# Fitting a nanobody to an ABC transporter substrate-binding protein

The binder, a nanobody, covered a patch of helices and loops on an ABC transporter substrate-binding protein from an Actinomycetota bacterium. This surface combined acidic side chains, exposed backbone and a nonpolar area of alanines and a tyrosine.

Target sequence: MKAKIAAIVRTSRSRADGLSVYHELSPDFYSASTKSFVGKVYAALGLENIADAADSAGTGFPQLSAEYIVAAGPDLIVLADTVCCGQKPSTVASRPGWDRISAVRTGSIVRIHDSIASRWGPRLVSFFRAMSAALARL

Starting binder: EVQLVESGGGQVETGGSLRLSCQASGSISRLSMLAWFRQRPGKEREFVATIYVRRGRKTYGSSVKGRFTISRDNAKSTVYLQMNSLKPEDTAVYYCYASRGGDESWGQGTQVTVSS

Structure prediction before any mutation:
């Protein structure tokens, strides 16, 4: 599993490097910074994690404001609140001001299963294949 | 790790202009995100503007859009914030921020005071 994710990272890095990502854990905008497991994989891809600037307490899971997310304008959105909380691309696009976000305009919204702690496994491999496909369209 | 030093802060009257500079210790062309944040009195730090280096895309906080412009000079390793039509609510400490893939740096901040 680890080797498969490393291969996806290697083949996708040139497309991902310098693009920005917002990882959504909940509809009240808890996120995963580079201090989290999934955030470290985003960093390996060279993605700019918008949660990092908001993680002064160093918890790995800062709460962002809607105003900041809209203004930062991430290139990718990852939804980890689909099962628990009914979030999907259409609900994101209908939030006030979110239609202006680059990821929303390009449809660059990827779902991850509502797993809080990700492990090296088939589900994580499938997620990063979906990320790779989304990055290819950018 | 890149070190960042802000300058250009000061006092200005409402309607005035200032240009902030942020000198980086290394090449800014290798970074991914260059940004300005500010902290107004009694408020939390808030986003002002960013350049995403690779694609050159600029974004702005809603309260400054149309008045502030972020730019850079790669040869001088410097990030700028041109602030026009300044208002008393723009009074804040302004911080330069830079990052690449989880490696981030903050400047020490520079005070901007807009008087009525």
């Amino acid at each position: 599993m680890k080797a498969k994710i490393a291969a996806i990272v290697r083949t996708s890095r040139s497309r991902a490097d310098g693009l920005s990502v917002y990882h959504e854990l909940s509809p009240d905008f808890y996120s995963a910074s580079t201090k989290s497991f999934v955030g470290k994989v985003y960093a390996a891809l060279g993605l700019e994690n918008i949660a990092d600037a908001a993680d002064s307490a160093g918890t790995g899971f800062p709460q962002l404001s809607a105003e900041y997310i809209v203004a930062a304008g991430p290139d990718l959105i990852v939804l980890a609140d689909t099962v628990c909380c009914g979030q999907k691309p259409s609900t994101v696009a209908s939030r006030p001001g979110w239609d202006r976000i680059s990821a929303v305009r390009t449809g660059s919204i990827v779902r991850i299963h509502d797993s809080i702690a990700s492990r090296w496994g088939p589900r994580l491999v499938s997620f990063f294949r979906a990320m790779s496909a989304a990055l290819a369209r950018l | 790790e890149v070190q960042l030093v802000e300058s250009g802060g000061g006092q200005v009257e409402t309607g005035g202009s200032l240009r902030l500079s942020c000198q980086a210790s290394g090449s800014i062309s290798r970074l991914s995100m260059l940004a300005w944040f500010r902290q107004r009195p009694g408020k939390e730090r808030e986003f002002v503007a960013t350049i995403y280096v690779r694609r050159g895309r600029k974004t702005y906080g809603s309260s400054v859009k149309g008045r502030f412009t972020i730019s850079r000079d790669n040869a001088k390793s410097t990030v700028y914030l041109q602030m026009n039509s300044l208002k008393p609510e723009d009074t804040a400490v302004y911080y330069c921020y830079a990052s690449r893939g989880g490696d981030e740096s903050w400047g020490q901040g520079t005070q901007v005071t807009v008087s009525s």

Residues are numbered sequentially along each chain, not by an antibody scheme. At the start, the binder's CDR1 and CDR3 loops converged on target E48, while CDR2 reached target L19, S20 and the stretch from A71 to D75. Binder F37, F47, Y97 and W106 together covered target A53, Y68 and A71.

All structures and shifts in binding were computed, not measured. Each trial modified the parent sequence, meaning the best design up to that point.

## Trial 1: Y97L/G101D

With Y97L/G101D, recognition of the target was predicted to deteriorate sharply. In the parent's CDR3, Y97 rested on target A53 and the G101 backbone hydrogen-bonded to target E48. The variant could not be placed reliably. An aspartate near E48 may have been repelled, but its effect could not be separated from the loss of the aromatic ring.

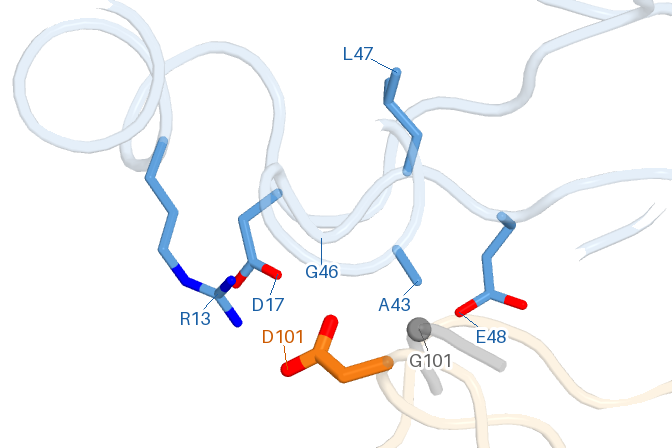
G101D overlaid on the parent's pose near target R13, D17 and E48, with the old side chain gray, the new one orange and target residues blue. Here and below, any dashes link polar atoms that lie close in one sampled model; a bond that most other predictions lack is treated as absent in the text.

## Trial 2: S32R/R57T

The predicted effect of S32R/R57T on binding was strongly negative. Binder S32, in CDR1, had hydrogen-bonded to target E48, while R57, in CDR2, bonded to the target's G73 backbone and formed a salt bridge with D75. No dependable pose emerged. Arginine may have crowded the serine's site, or threonine may have been too short to replace R57.

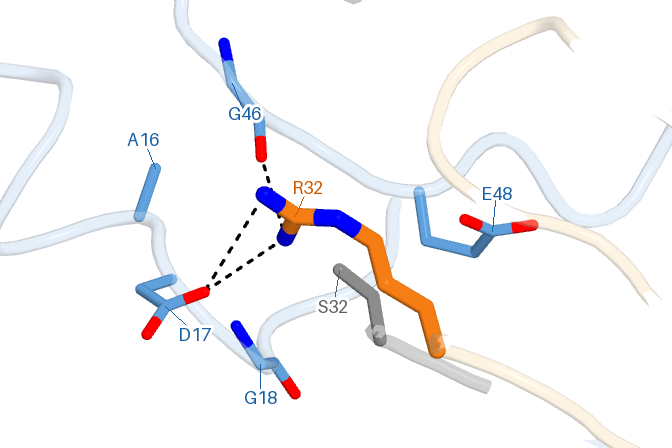
S32R beside target D17, G18, G46 and E48.

## Trial 3: Y97Q/G102R

In this binder, Y97Q/G102R greatly reduced modelled binding. Within CDR3, Y97 had lain against target A53, and G102 had only grazed target T34 and D52. The variant's placement was uncertain, leaving lost aromatic packing and added bulk as possible causes.

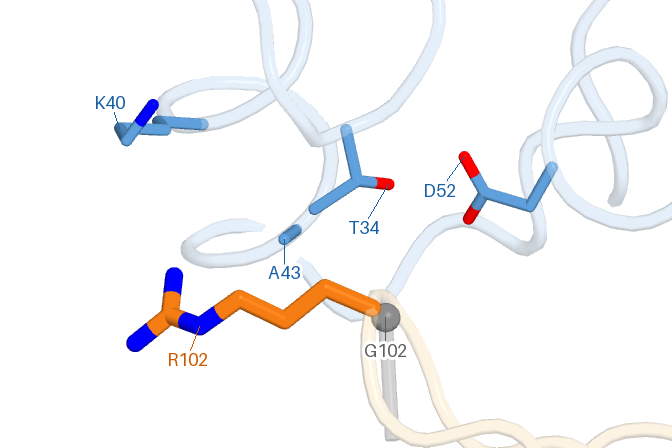
G102R overlaid on the parent's pose near target T34, K40 and D52.

## Trial 4: R54E

R54E, within CDR2, strongly disfavored predicted binding. Binder R54 had only brushed target S14, D17 and G18, and the variant had no convincing pose. Such light contact explained little, although reversing the charge near acidic D17 plausibly introduced repulsion.

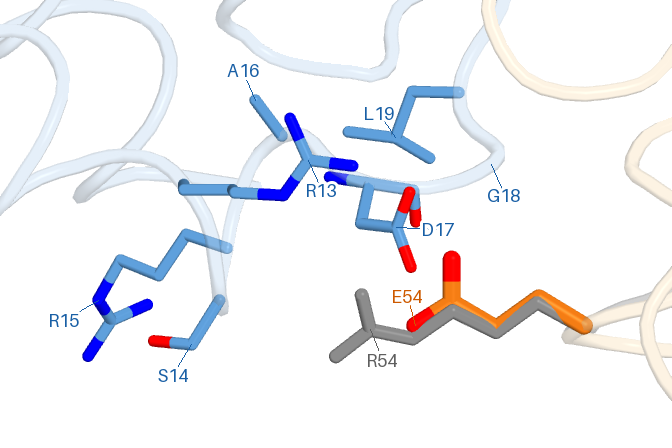
R54E overlaid on the parent's pose near target S14, D17 and G18.

## Trial 5: G102S

When G102S was assessed, the binder was predicted to fall far short of the parent sequence. Binder G102 had scarcely met target T34 and D52, and no reliable complex was found with serine. Because even this small side chain was costly, CDR3 may have needed glycine's compactness or backbone freedom here.

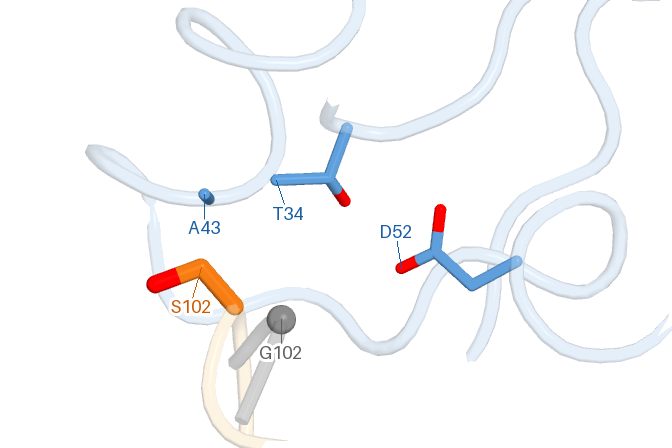
G102S beside target T34, A43 and D52.

## Trial 6: M33R/R57K

Given M33R/R57K, predicted binding rose. In CDR1, R33 kept methionine's packing against target E48 and added a hydrogen bond to target Y68. In CDR2, K57 retained the bond to the target's G73 backbone and exchanged the D75 salt bridge for a hydrogen bond to target S102. Binder R54 also gained a bond to the target's R15 backbone and packing against L19.

Arginine's long stem and positive, hydrogen-donating tip seemed well suited to the E48 area, though neither change was tested alone. Both entered the parent sequence.

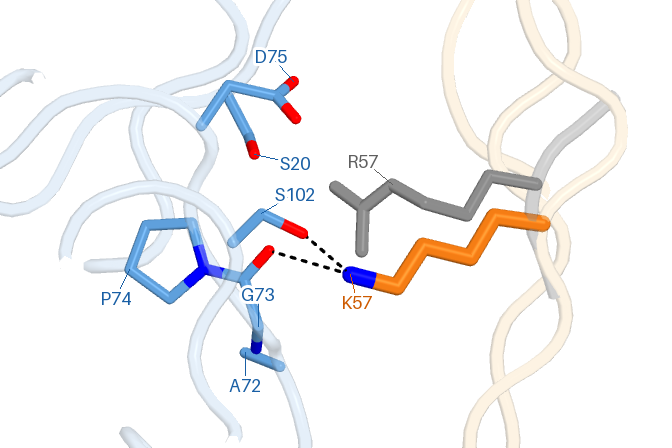
R57K beside target G73, D75 and S102.

## Trial 7: R33K/Y52L

Once R33K/Y52L was made, recognition was expected to worsen greatly. Binder R33 had contacted target E48 and Y68, while Y52, in CDR2, lay against target S20 and A72 and bonded to the A72 backbone. The variant lacked a trustworthy pose. Lysine might not have reached Y68, and leucine had neither tyrosine's ring nor its hydroxyl.

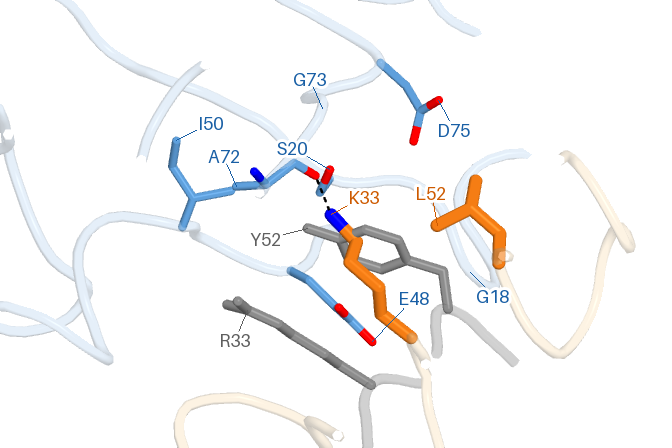
R33K/Y52L among target S20, E48, I50 and A72.

## Trial 8: R54D/G101V

The computed effect of R54D/G101V was heavily negative. Binder R54 had bonded to the backbone of target R15 and D17 and lain along G18 and L19, while the binder's G101 backbone bonded to target E48. The new contacts could not be established. An acid at position 54 again suggested repulsion by D17, though branched valine might also have strained CDR3.

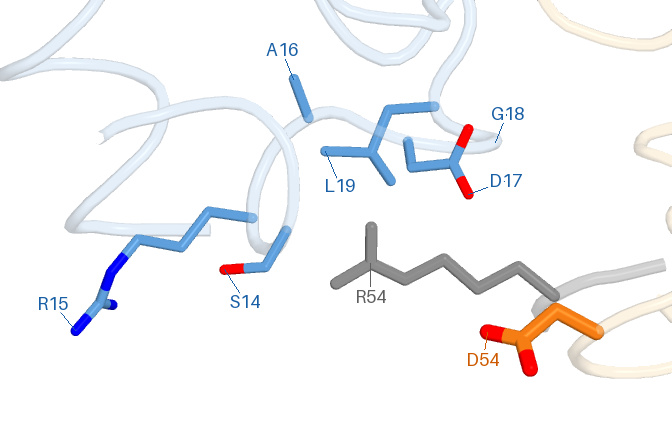
R54D overlaid on the parent's pose near target R15, D17, G18 and L19.

## Trial 9: R33M/K58L

In this binder, R33M/K58L cut predicted binding substantially. The restored M33 still packed against target E48 but could not bond to Y68, and binder K57 lost its bond to target S102. Position 58, in CDR2, made no persistent target contact as either residue. This pointed toward the value of R33, although K58L could have acted indirectly.

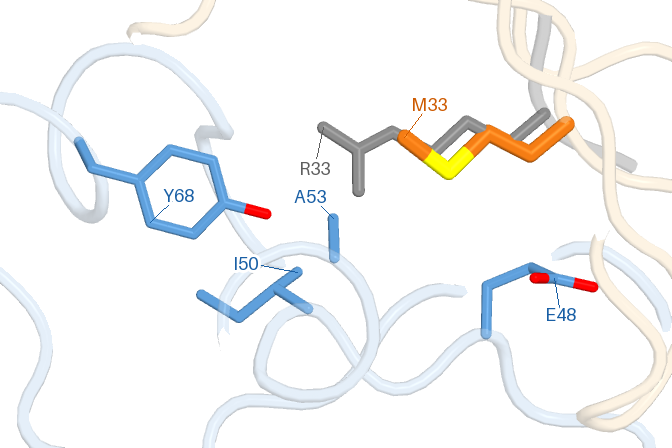
R33M beside target E48, I50 and Y68.

## Trial 10: S32N/Y97F

S32N/Y97F, within the binding loops, strongly disfavored modelled binding. Binder N32 touched target G18 and E48, but bonded to the G46 backbone where serine had bonded to E48. Binder F97 preserved the packing on target A53, and the binder's R100 backbone lost its bond to E48. Altered bonding around E48 may have mattered, but the contacts did not clearly account for so large a drop.

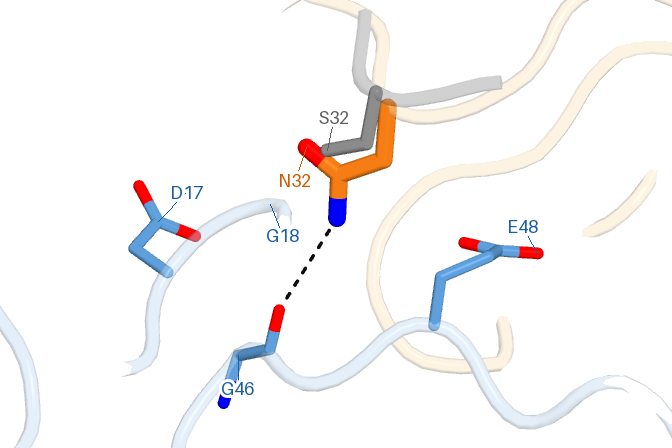
S32N beside target G18, G46 and E48.

## Trial 11: R54K/G101Q

On assessment of R54K/G101Q, the binder was predicted to outperform the parent sequence. Binder K54 gave up arginine's bonds to the target backbone, instead lying against target D17 and G18 and forming a salt bridge with D17. Binder Q101 packed against target A43. The backbone bonds from binder positions 100 and 101 to target E48 disappeared, while binder Y52 gained contact with E48.

The new charge pair and packing may have outweighed those losses. Both changes were carried forward, their separate contributions unknown.

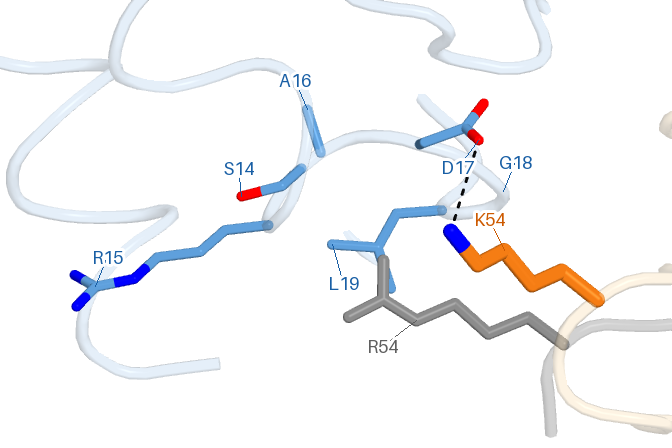
R54K beside target R15, D17, G18 and L19.

## Trial 12: Y52V/R55K

With Y52V/R55K in CDR2, recognition was predicted to deteriorate severely. Binder Y52 had touched target S20 and E48 and bonded to the A72 backbone, and R55 had rested on target L19. No credible pose was obtained. Valine probably could not span tyrosine's contacts, but the lysine may also have contributed.

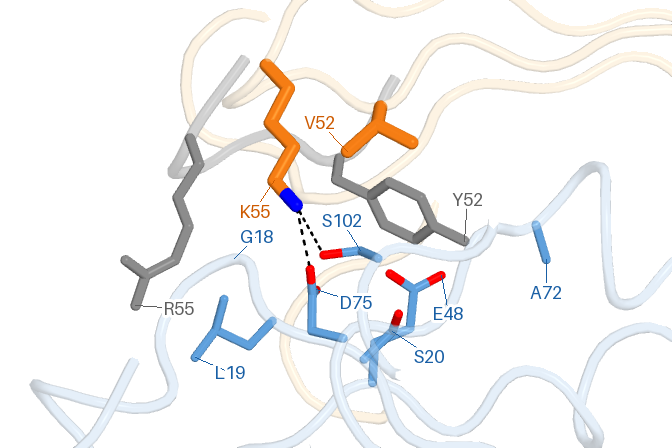
Y52V/R55K among target L19, S20, E48 and A72.

## Trial 13: R55I

The effect of R55I on computed binding was strongly negative. Binder R55 had lain against target L19, and the isoleucine variant could not be positioned with confidence. Nonpolar character alone was apparently insufficient beside this leucine, suggesting a role for arginine's reach or charged tip.

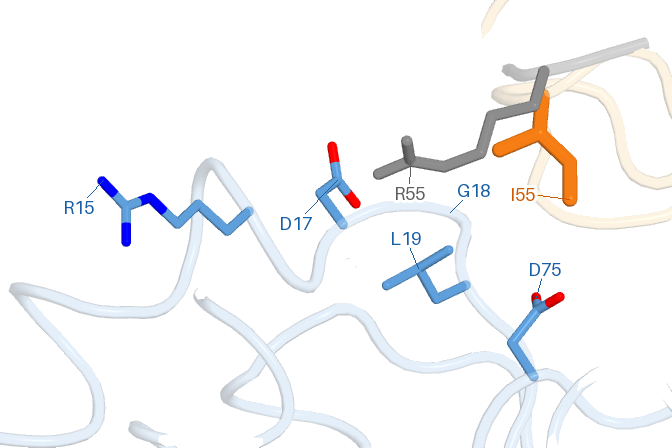
R55I overlaid on the parent's pose near target R15, D17 and L19.

## Trial 14: R55N/S99D

In this binder, R55N/S99D sharply reduced expected binding. The parent's R55 had contacted target L19, and its S99, in CDR3, had hydrogen-bonded to target E48. The variant's arrangement was unresolved. Asparagine lacked arginine's length and charge, and aspartate may have repelled E48.

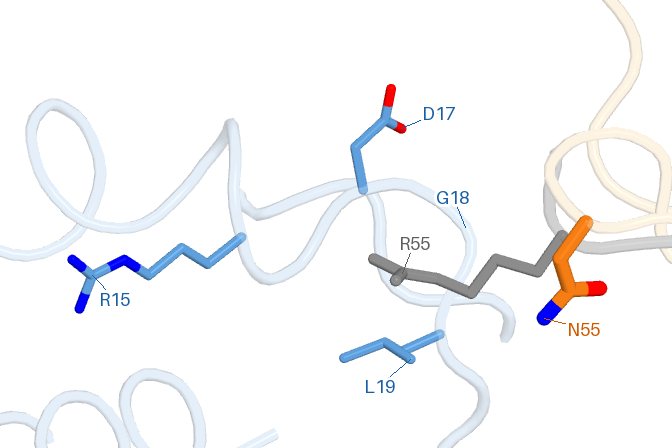
R55N overlaid on the parent's pose near target R15, D17 and L19.

## Trial 15: E104V

E104V, within CDR3, favored predicted binding. Binder E104 had pressed against target D52, bringing two acids together, whereas valine made only glancing contact. Binder Y97 also gained a hydrogen bond to the target's A53 backbone. Relief of charge repulsion was therefore a likelier explanation than packing by valine. The change joined the parent sequence.

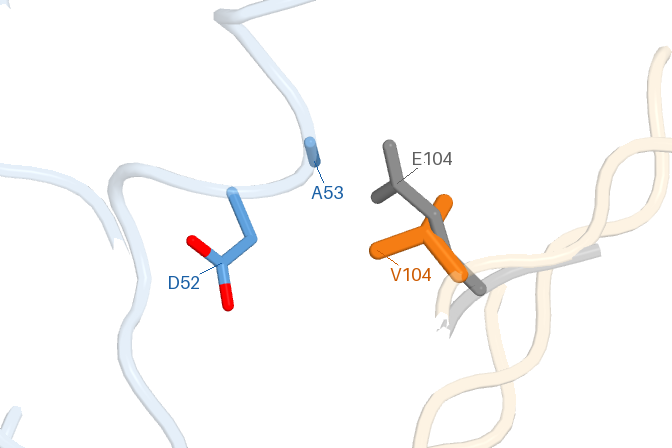
E104V beside target D52 and A53.

## Trial 16: K57F

Given K57F, modelled binding dropped steeply. In this parent, K57 bonded to the target's G73 backbone and S102 and also formed a salt bridge with D75. Phenylalanine merely skimmed G73, and binder R55 lost a bond to the target's R15 backbone. An uncharged ring seemed poorly matched to this polar site.

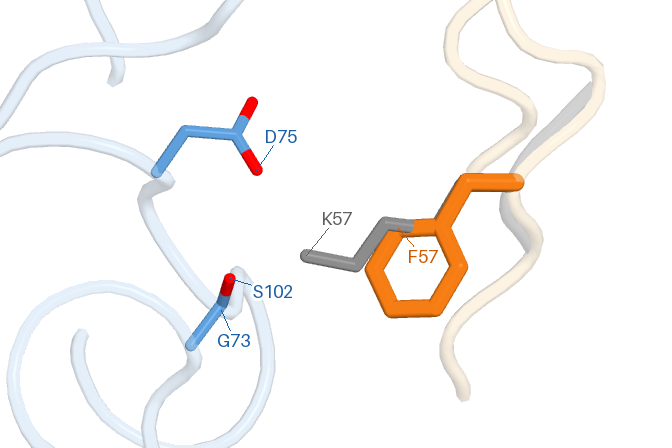
K57F beside target G73, D75 and S102.

## The resulting design

The best design carried M33R/R54K/R57K/G101Q/E104V and was predicted to bind far better than the start, with a confidently modelled interface.

Final binder: EVQLVESGGGQVETGGSLRLSCQASGSISRLSRLAWFRQRPGKEREFVATIYVKRGKKTYGSSVKGRFTISRDNAKSTVYLQMNSLKPEDTAVYYCYASRQGDVSWGQGTQVTVSS

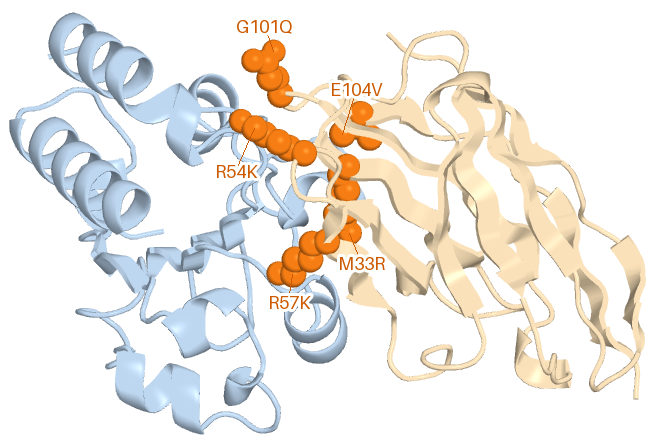
The whole final complex, with the target pale blue, the binder pale orange and side chains that differ from the start as orange spheres.

## What this target wants from a binder

The predictions favored hydrogen-bond donors around target E48: small serines at binder positions 32 and 99, and an arginine at 33 that also reached target Y68. In CDR2 they favored long, positive side chains, with K54 at target D17, R55 along target L19 and the R15 backbone, and K57 among target G73, D75 and S102.

Aromatic residues supplied much of the packing. Binder Y52 and Y97 also bonded to the target backbone, and every variant replacing them fared worse, though always alongside a second change. Binder F37, F47 and W106 covered the nonpolar area, while T59 and S62 bonded to the target's A71 backbone and E67, respectively; none of these was varied.

In CDR3, the predictions favored keeping glycine at 102 and placing a neutral residue, here valine, at 104. They argued against shortening position 55 or removing the charge at 57, and most consistently against binder acids near target D17, E48 or D52.